The target here is a LacI family DNA-binding transcriptional regulator from Bacillota, possibly just one domain of it. Proteins of this family typically grip DNA through a small helical domain at the N-terminus.

Target sequence: MNIKERILISGFRQWEIAEVMGVSEFTLSRYLRRPDRMDPQVEKRIEKAMDELRAGEGVKNDKKNGCAK

The binder is a 121-residue nanobody, numbered straight along the chain.

Starting design: QVQLVESGGGLVQAGGSLRLSCAASGYTSDDMLLGWFRQAPGKEREGVAAMWLSNGKPLYADSVKGRFTISRDKGKNTVYLQMDSLKPEDTATYYCAAIIDDPDGSFYRQWGQGTQVTVSS

Computed backbone of the complex, before any changes:
């Protein structure tokens, strides 16, 4: 699976990934237009963002509602 | 809009098998991914398996590789999920999902109503 396919099957919304990465949804969409031409450093940042979302690491202090990020 | 009708859920003992089906209608794009997500109580919805309708390429979550198989009817927008070697951890509501991939890099998910799968020990 390429990085876009991993995002699509992850269930994470585009805004959630963008928020963890510290970019806009617009910026993330532009990265995703050409997943085959994505900068490897950007791909690593997306993967890290999804790992953080799965683990709930960056969101444990998020509103005391363990599932809401 | 895509209309999704899923079926095939039920109660089964650990080690057993179930087969889910999902029929899609009303869609207009070959860039659609059709498959299943699941959600257990108190957990986030997670992807299970899906298939690109344009070329039939399957995608699987790591947790179900080798146990679940996604397939499709010839000439129809119906996909099937064969679930073998079921574990209590597979217990969840399974939602058929259509994921529409837009050329601008955005994507949209549309959901079915869900079918319950319960795996008892």
């Amino acid at each position: 699976m390429n990085i876009k396919e991993r995002i699509l099957i992850s269930g994470f919304r585009q805004w959630e990934i963008a928020e963890v990465m510290g970019v806009s949804e617009f910026t993330l969409s532009r990265y995703l237009r050409r997943p085959d031409r994505m900068d490897p450093q950007v791909e690593k940042r997306i993967e890290k963002a999804m790992d953080e979302l799965r683990a709930g690491e960056g969101v444990k202090n998020d509103k005391k509602n363990g599932c809401a990020k | 809009q895509v209309q999704l009708v899923e079926s095939g859920g039920g109660l089964v003992q650990a080690g057993g098998s179930l087969r889910l089906s999902c029929a899609a209608s009303g869609y207009t794009s070959d860039d659609m991914l059709l498959g299943w997500f699941r959600q257990a109580p108190g957990k986030e919805r997670e992807g299970v398996a899906a298939m690109w309708l344009s070329n039939g390429k399957p995608l699987y979550a790591d947790s179900v590789k080798g146990r679940f198989t996604i397939s499709r009817d010839k000439g129809k927008n119906t996909v099937y999920l064969q679930m073998d070697s079921l574990k209590p951890e597979d217990t969840a509501t399974y939602y058929c999902a259509a994921i529409i991939d837009d050329p601008d890099g955005s994507f949209y998910r549309q959901w079915g109503q869900g079918t319950q799968v319960t795996v008892s020990s």

In the predicted complex, the nanobody sits mainly on the stretch of target running from K4 to Q14, a helix and the loop after it. From CDR3, I99 packs on the target's L8, D101 forms a salt bridge with K4, F107 nestles against I7, L8 and Q14, and R109 hydrogen-bonds to the backbone of I7, L8 and F12. CDR2 works the E5 side through W52, K57 and L59, L33 in CDR1 covers L8, and framework residues F37 and G47 reach I9. All of this is computed, not measured: a structure prediction model supplied the poses, and each effect on binding is read from how it scored the interface.

The first mutant was W52N/D101G. W52, in CDR2, packed on the target's E5 and L8 and hydrogen-bonded to E5, while D101, in CDR3, held the salt bridge with K4. Per the model, W52N/D101G probably impaired recognition of the target, so the starting design stayed the running best. Neither N52 nor G101 kept a steady contact. Glycine has no charge to offer a lysine, and asparagine is far smaller than tryptophan, which probably explains much of it.

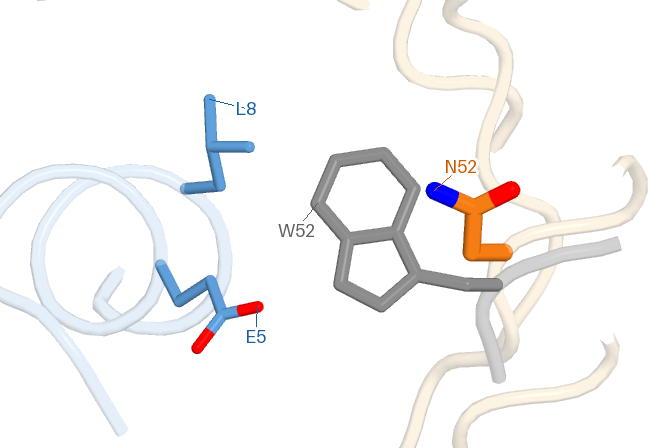
Close-up of W52N, with the old side chain in gray, the new one in orange and the target's E5 and L8 in blue. Dashes in these pictures mark polar contacts in a single prediction; only those that persist from model to model count as bonds in the text.

P103Y/R109L changed two CDR3 positions. P103 only grazed the target's R33, but R109 hydrogen-bonded to the backbone of I7, L8 and F12 and packed on G11. Binding after P103Y/R109L was predicted to be far weaker, and the mutant was dropped. The model no longer settled on a pose it trusted. Leucine's side chain cannot hydrogen-bond, a likely part of the problem.

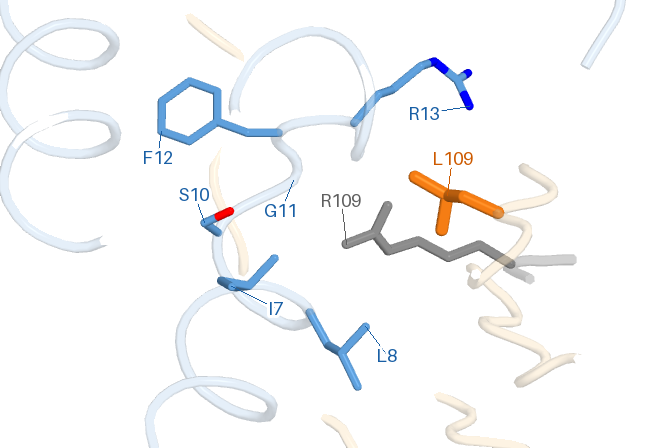
Close-up of R109L, with the target's I7, L8, S10, G11, F12 and R13.

A50G/F107G trimmed two side chains. A50, in CDR2, came only just within reach of the target's I9; F107, in CDR3, packed on I7, L8 and Q14. With A50G/F107G in place, the target was expected to be engaged much worse than by the running best, which stood. No reliable pose came back. Glycine has no side chain to fill the space a phenylalanine occupied, so the loss at 107 probably mattered.

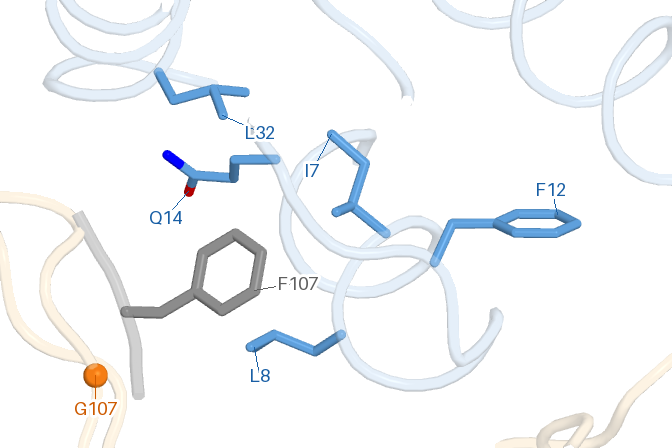
Close-up of F107G, with the target's I7, L8, F12, Q14 and L32.

I99R/R109E put new charges into CDR3. I99 packed on the target's L8, and R109 made the backbone hydrogen bonds to I7, L8 and F12. Once I99R/R109E was introduced, the binder became a much weaker one by prediction, and it was not kept. The modelled complex lost its definition. A charged arginine is a poor substitute for a greasy isoleucine against a leucine, which may be one reason.

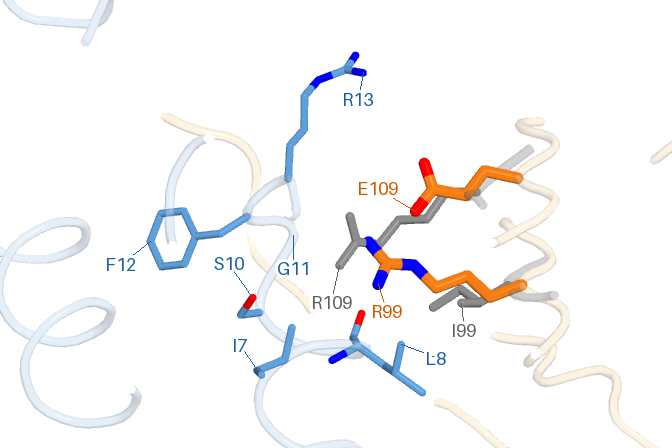
Close-up of I99R and R109E laid onto the earlier design's pose, with the target's I7, L8, S10, G11, F12 and R13.

In D104T/F107L, also in CDR3, D104 had lightly touched the target's S29 and R33, and F107 had its packing on I7, L8 and Q14. According to the prediction, D104T/F107L made the binder far worse at holding the target, leaving the running best unchanged. Again there was no dependable pose to read contacts from. Leucine is greasy but smaller than phenylalanine and not aromatic, so it may fill the site poorly.

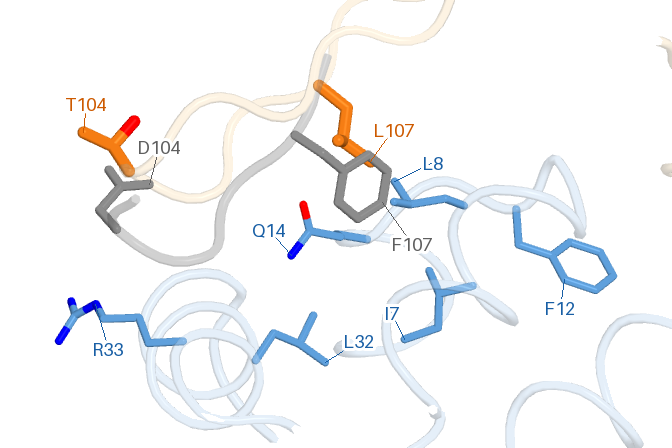
Close-up of D104T and F107L, with the target's I7, L8, F12, Q14, L32 and R33.

I99R/S106E brought arginine to position 99 again, this time with a glutamate at 106. I99 packed on the target's L8; S106, in CDR3, skimmed Q14 and S29. For the I99R/S106E variant, the predicted binding affinity declined sharply, and the starting design held its place. The pose was too uncertain to interpret. The same mismatch of charge against L8 is a plausible contributor, though S106E can't be ruled out.

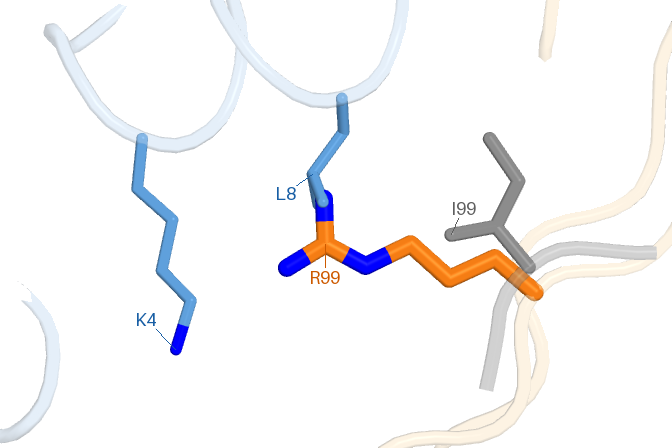
Close-up of I99R laid onto the earlier design's pose, with the target's K4 and L8.

Y108E/R109Y changed two CDR3 neighbors. Y108 had no steady contact with the target, while R109 carried the backbone hydrogen bonds to I7, L8 and F12 and packed on G11. Per the model, Y108E/R109Y probably impaired recognition of the target, so it was set aside. Y109 packed on L8 and hydrogen-bonded to its backbone, but the links to I7, F12 and G11 were gone. E108 still touched nothing steadily. Fewer hydrogen bonds fit the drop, but the pair doesn't show which mutation caused it.

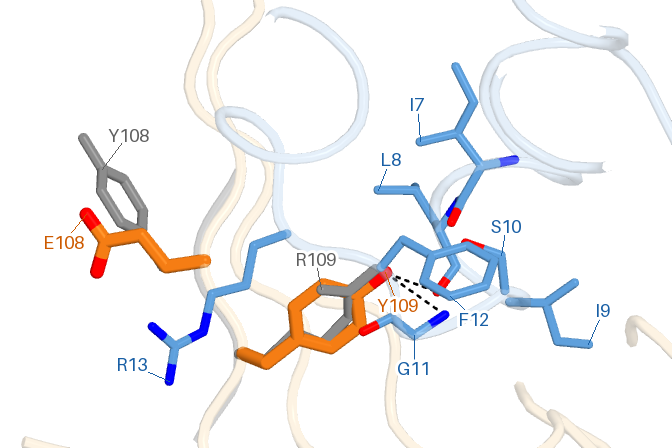
Close-up of Y108E and R109Y, with the target's I7, L8, I9, S10, G11, F12 and R13.

L33S/D104N touched CDR1 and CDR3. L33 packed on the target's L8, and D104 made its light contacts with S29 and R33. Binding after L33S/D104N was predicted to be far weaker, and the running best remained. S33 merely grazed L8, N104 kept the same light contacts, and W52 no longer packed on E5. F107 swapped Q14 for K4, while the backbone of G105 gained a hydrogen bond to Q14. Serine is smaller and more polar than leucine, which probably suits L8 less.

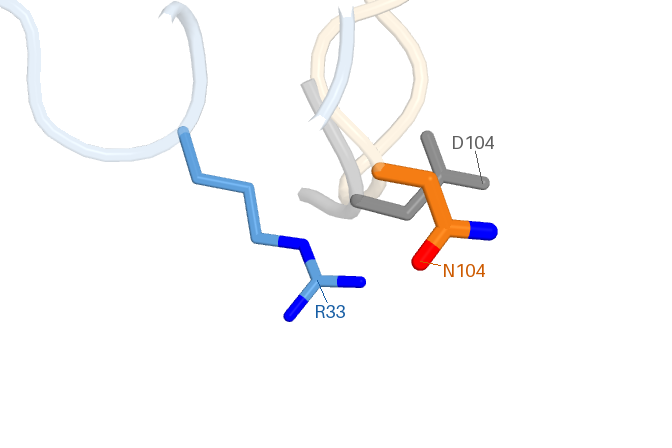
Close-up of D104N, with the target's R33.

W52F/R109Y paired a CDR2 mutation with one in CDR3. W52 packed on the target's E5 and L8 and hydrogen-bonded to E5; R109 had its backbone hydrogen bonds to I7, L8 and F12, plus packing on G11. With W52F/R109Y in place, the target was predicted to be engaged better than by the running best, and this mutant took over that role. F52 kept only the packing on E5, and L33 stopped packing on L8. Y109 hydrogen-bonded to the backbone of I7, L8 and G11 and packed on L8, G11 and R13. The added contacts sit around 109, where an aromatic ring with a hydroxyl can both pack and hydrogen-bond, but the two mutations weren't separated.

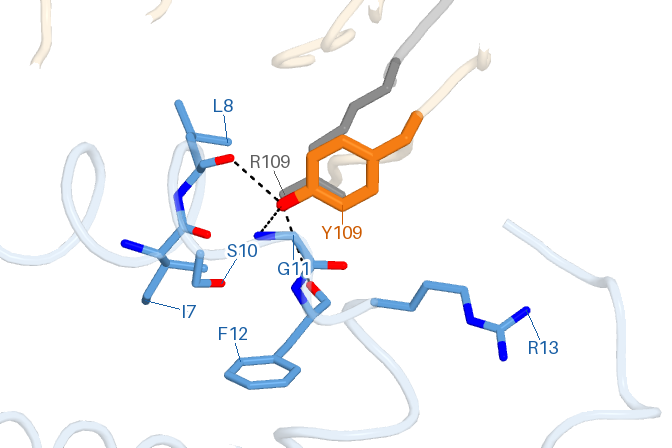
Close-up of R109Y, with the target's I7, L8, S10, G11, F12 and R13.

I99T/Y108K was built on that new running best. I99 packed on the target's L8, and Y108 now packed on K69. Once I99T/Y108K was introduced, the binder became a much weaker one by prediction, so nothing was carried forward. The model offered no trustworthy pose. Lysine facing lysine means like charges, and threonine is more polar than isoleucine; either could have hurt.

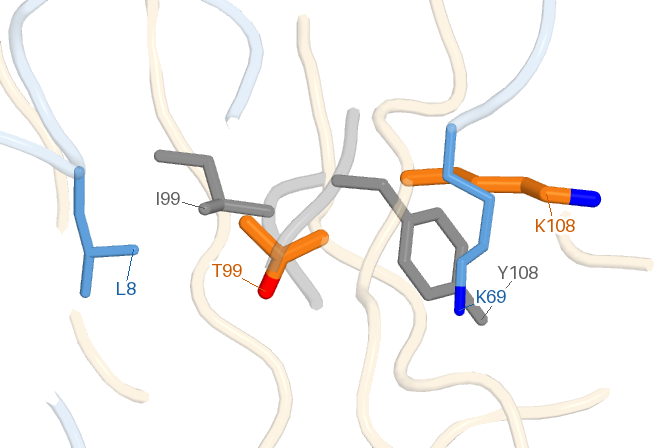
Close-up of I99T and Y108K laid onto the earlier design's pose, with the target's L8 and K69.

F52I/Y108F took the ring from one position and the hydroxyl from another. F52 packed on the target's E5, and Y108 on K69. According to the prediction, F52I/Y108F made the binder worse at holding the target, and the running best was retained. I52 made only a glancing contact with E5, and F108 had no steady partner. Isoleucine is smaller than phenylalanine, which may account for the thinner contact at 52.

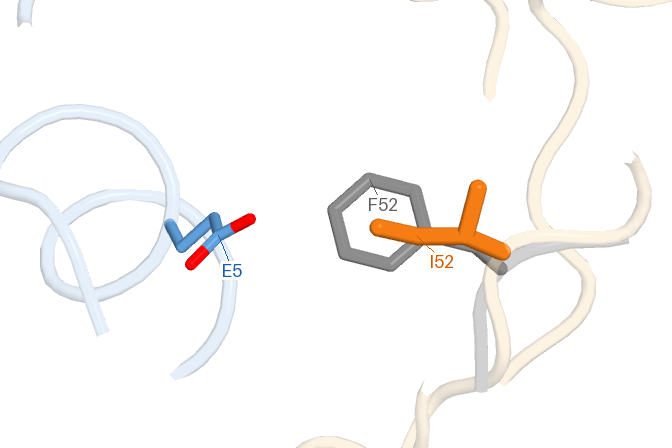
Close-up of F52I, with the target's E5.

S106R/F107W enlarged two adjacent CDR3 side chains. S106 brushed the target's Q14 and S29. F107 packed on I7, L8, R13, Q14 and L32, with its backbone hydrogen-bonded to Q14. For the S106R/F107W variant, the predicted binding affinity improved, making it the new running best. W107 kept all that packing, added I17 and L28, and hydrogen-bonded through its side chain to the backbone of F12, though the backbone bond to Q14 was gone. R106 touched Q14, E25 and S29 lightly. Tryptophan's larger aromatic surface probably helped, without excluding a share for R106.

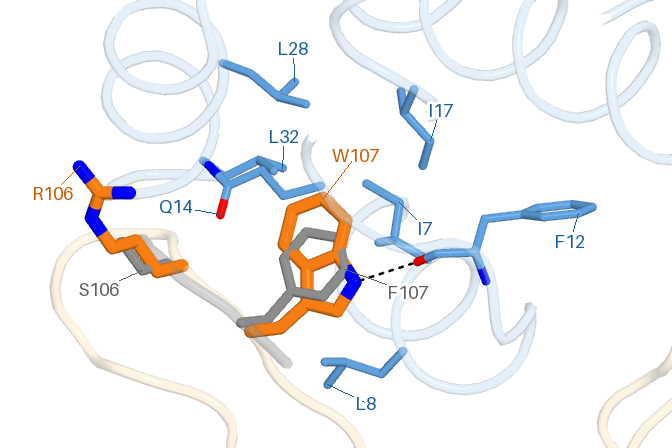
Close-up of S106R and F107W, with the target's I7, L8, F12, Q14, I17, L28 and L32.

G105E/Y109Q altered CDR3 again. G105 had slight contacts with the target's K4, Q14, S29, L32 and R33; Y109 hydrogen-bonded to the backbone of I7, L8 and G11 and packed on G11. Per the model, G105E/Y109Q probably impaired recognition of the target severely, and the mutant was discarded. Confidence in the pose collapsed. Glutamine can hydrogen-bond but lacks tyrosine's ring, a possible factor alongside the bulk added at 105.

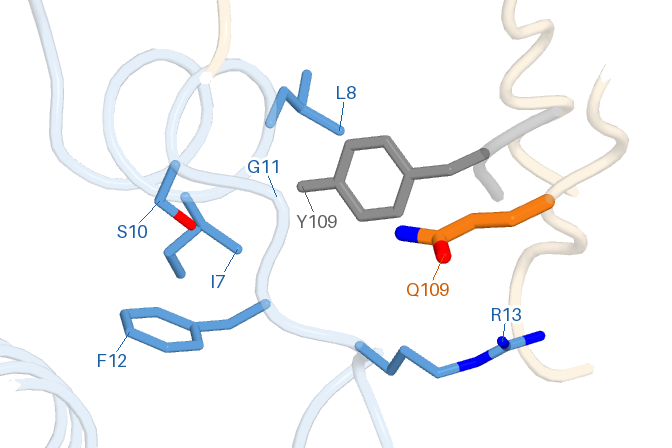
Close-up of Y109Q, with the target's I7, L8, S10, G11, F12 and R13.

D101E/R106Q made two conservative-looking swaps. D101 held its salt bridge with the target's K4 and packed on L8, while R106 lightly touched Q14, E25 and S29. Binding after D101E/R106Q was predicted to be far weaker, so the running best stayed put. E101 kept the salt bridge but not the packing on L8, and Q106 kept all its light contacts. L33 regained packing on L8, yet W107 lost I17 and L28. Those losses fit the direction, but they don't fully explain so large a drop.

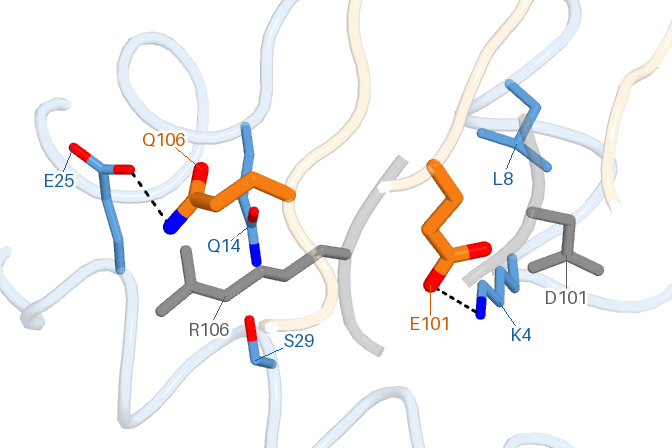
Close-up of D101E and R106Q, with the target's K4, L8, Q14, E25 and S29.

L33M/Y109M placed methionine in CDR1 and CDR3. L33 only skimmed the target's L8 by this stage, and Y109 had its backbone hydrogen bonds to I7, L8 and G11. With L33M/Y109M in place, the target was expected to be engaged much worse than by the running best, which was kept. No pose emerged with confidence. Methionine has neither an aromatic ring nor a hydroxyl, so the change at 109 is a likely contributor.

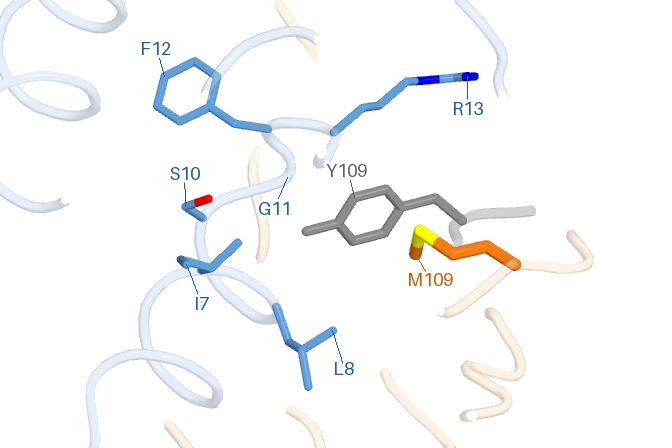
Close-up of Y109M, with the target's I7, L8, S10, G11, F12 and R13.

In D104G/Y109H, D104 had grazed the target's S29 and R33, and Y109 had made those same backbone hydrogen bonds while packing on G11. Once D104G/Y109H was introduced, the binder became a much weaker one by prediction, and it went no further. H109 still packed on G11 but lost the hydrogen bonds, and G104 touched only S29. D101 came off L8, and W107 came off I17 and L28. Losing tyrosine's hydrogen bonds probably hurt, with D104G possibly adding to it.

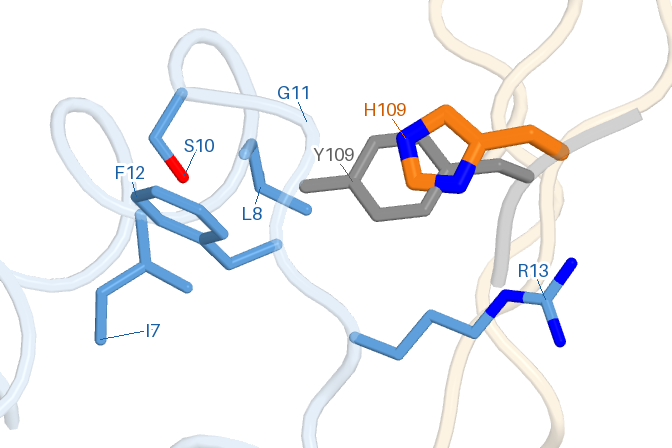
Close-up of Y109H, with the target's I7, L8, S10, G11, F12 and R13.

L59D/R106Q combined CDR2 and CDR3. L59 packed on the target's M1 and E5, and R106 lightly touched Q14, E25 and S29. According to the prediction, L59D/R106Q made the binder far worse at holding the target, and the running best survived. The modelled pose was not one to rely on. An aspartate beside E5 would set two negative charges against each other, a reasonable suspect.

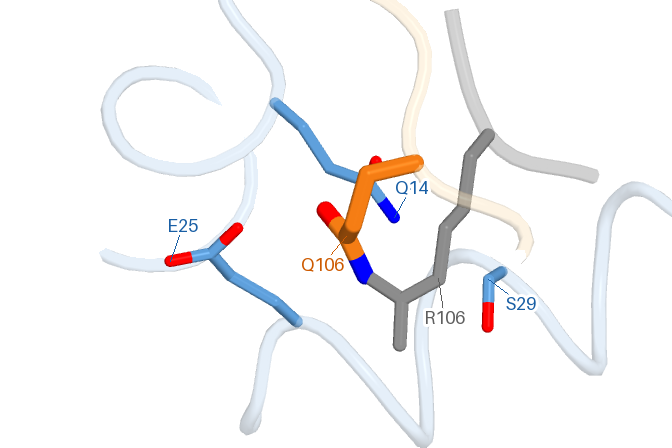
Close-up of R106Q laid onto the earlier design's pose, with the target's Q14, E25 and S29.

L33Q/K57N changed CDR1 and CDR2. L33 made its slight contact with the target's L8, and K57 held a salt bridge with E5. For the L33Q/K57N variant, the predicted binding affinity declined sharply, so it wasn't adopted. No well-defined complex remained. Asparagine carries no charge to pair with E5, which probably contributed.

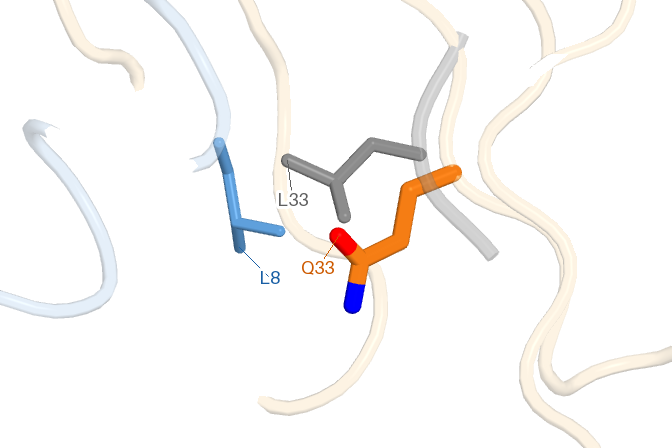
Close-up of L33Q laid onto the earlier design's pose, with the target's L8.

The overall best was therefore the S106R/F107W mutant built on W52F/R109Y, predicted to bind far better than the starting design.

Final design: QVQLVESGGGLVQAGGSLRLSCAASGYTSDDMLLGWFRQAPGKEREGVAAMFLSNGKPLYADSVKGRFTISRDKGKNTVYLQMDSLKPEDTATYYCAAIIDDPDGRWYYQWGQGTQVTVSS

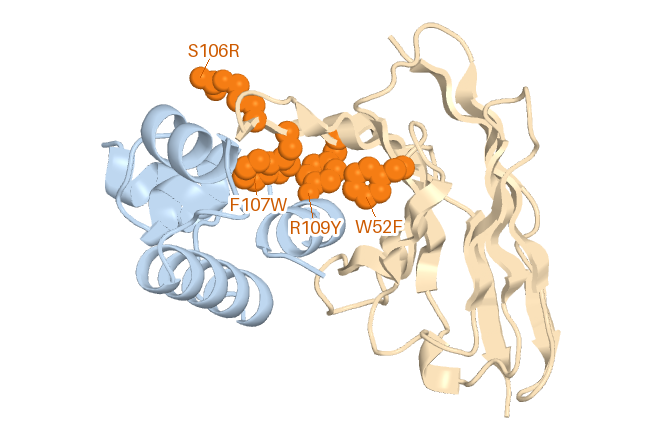
The whole final complex, with the target in pale blue, the binder in pale orange and the side chains that differ from the start as orange spheres.

As for what this target wants from a binder, the predictions favor a large aromatic at 107, set among I7, L8, Q14 and L32. Tryptophan came with a gain, while leucine and glycine came with large losses. At 109 they favor tyrosine hydrogen-bonding to the target's backbone around I7, L8 and G11. Leucine, glutamate, glutamine, methionine and histidine all fared much worse there, and tyrosine itself did well only in one of its two pairings, so its surroundings matter.

Around those two, keep a greasy side chain at 99 for L8, where arginine and threonine both failed badly. Keep aspartate at 101: glutamate preserved the salt bridge to K4, but its mutant still lost heavily. On the E5 side, lysine at 57 and leucine at 59 look worth keeping, and phenylalanine is the best-supported choice at 52. Leucine at 33 and aspartate at 104 touch little, yet every mutant that changed them was predicted to be far worse. Arginine at 106 is reasonable but less certain, since its contacts are light.

What to avoid is charge against L8, acid beside E5, and small side chains where the aromatics sit. Every mutant carried two mutations, so these are leanings rather than isolated effects; testing the single mutations would be the natural way to firm them up.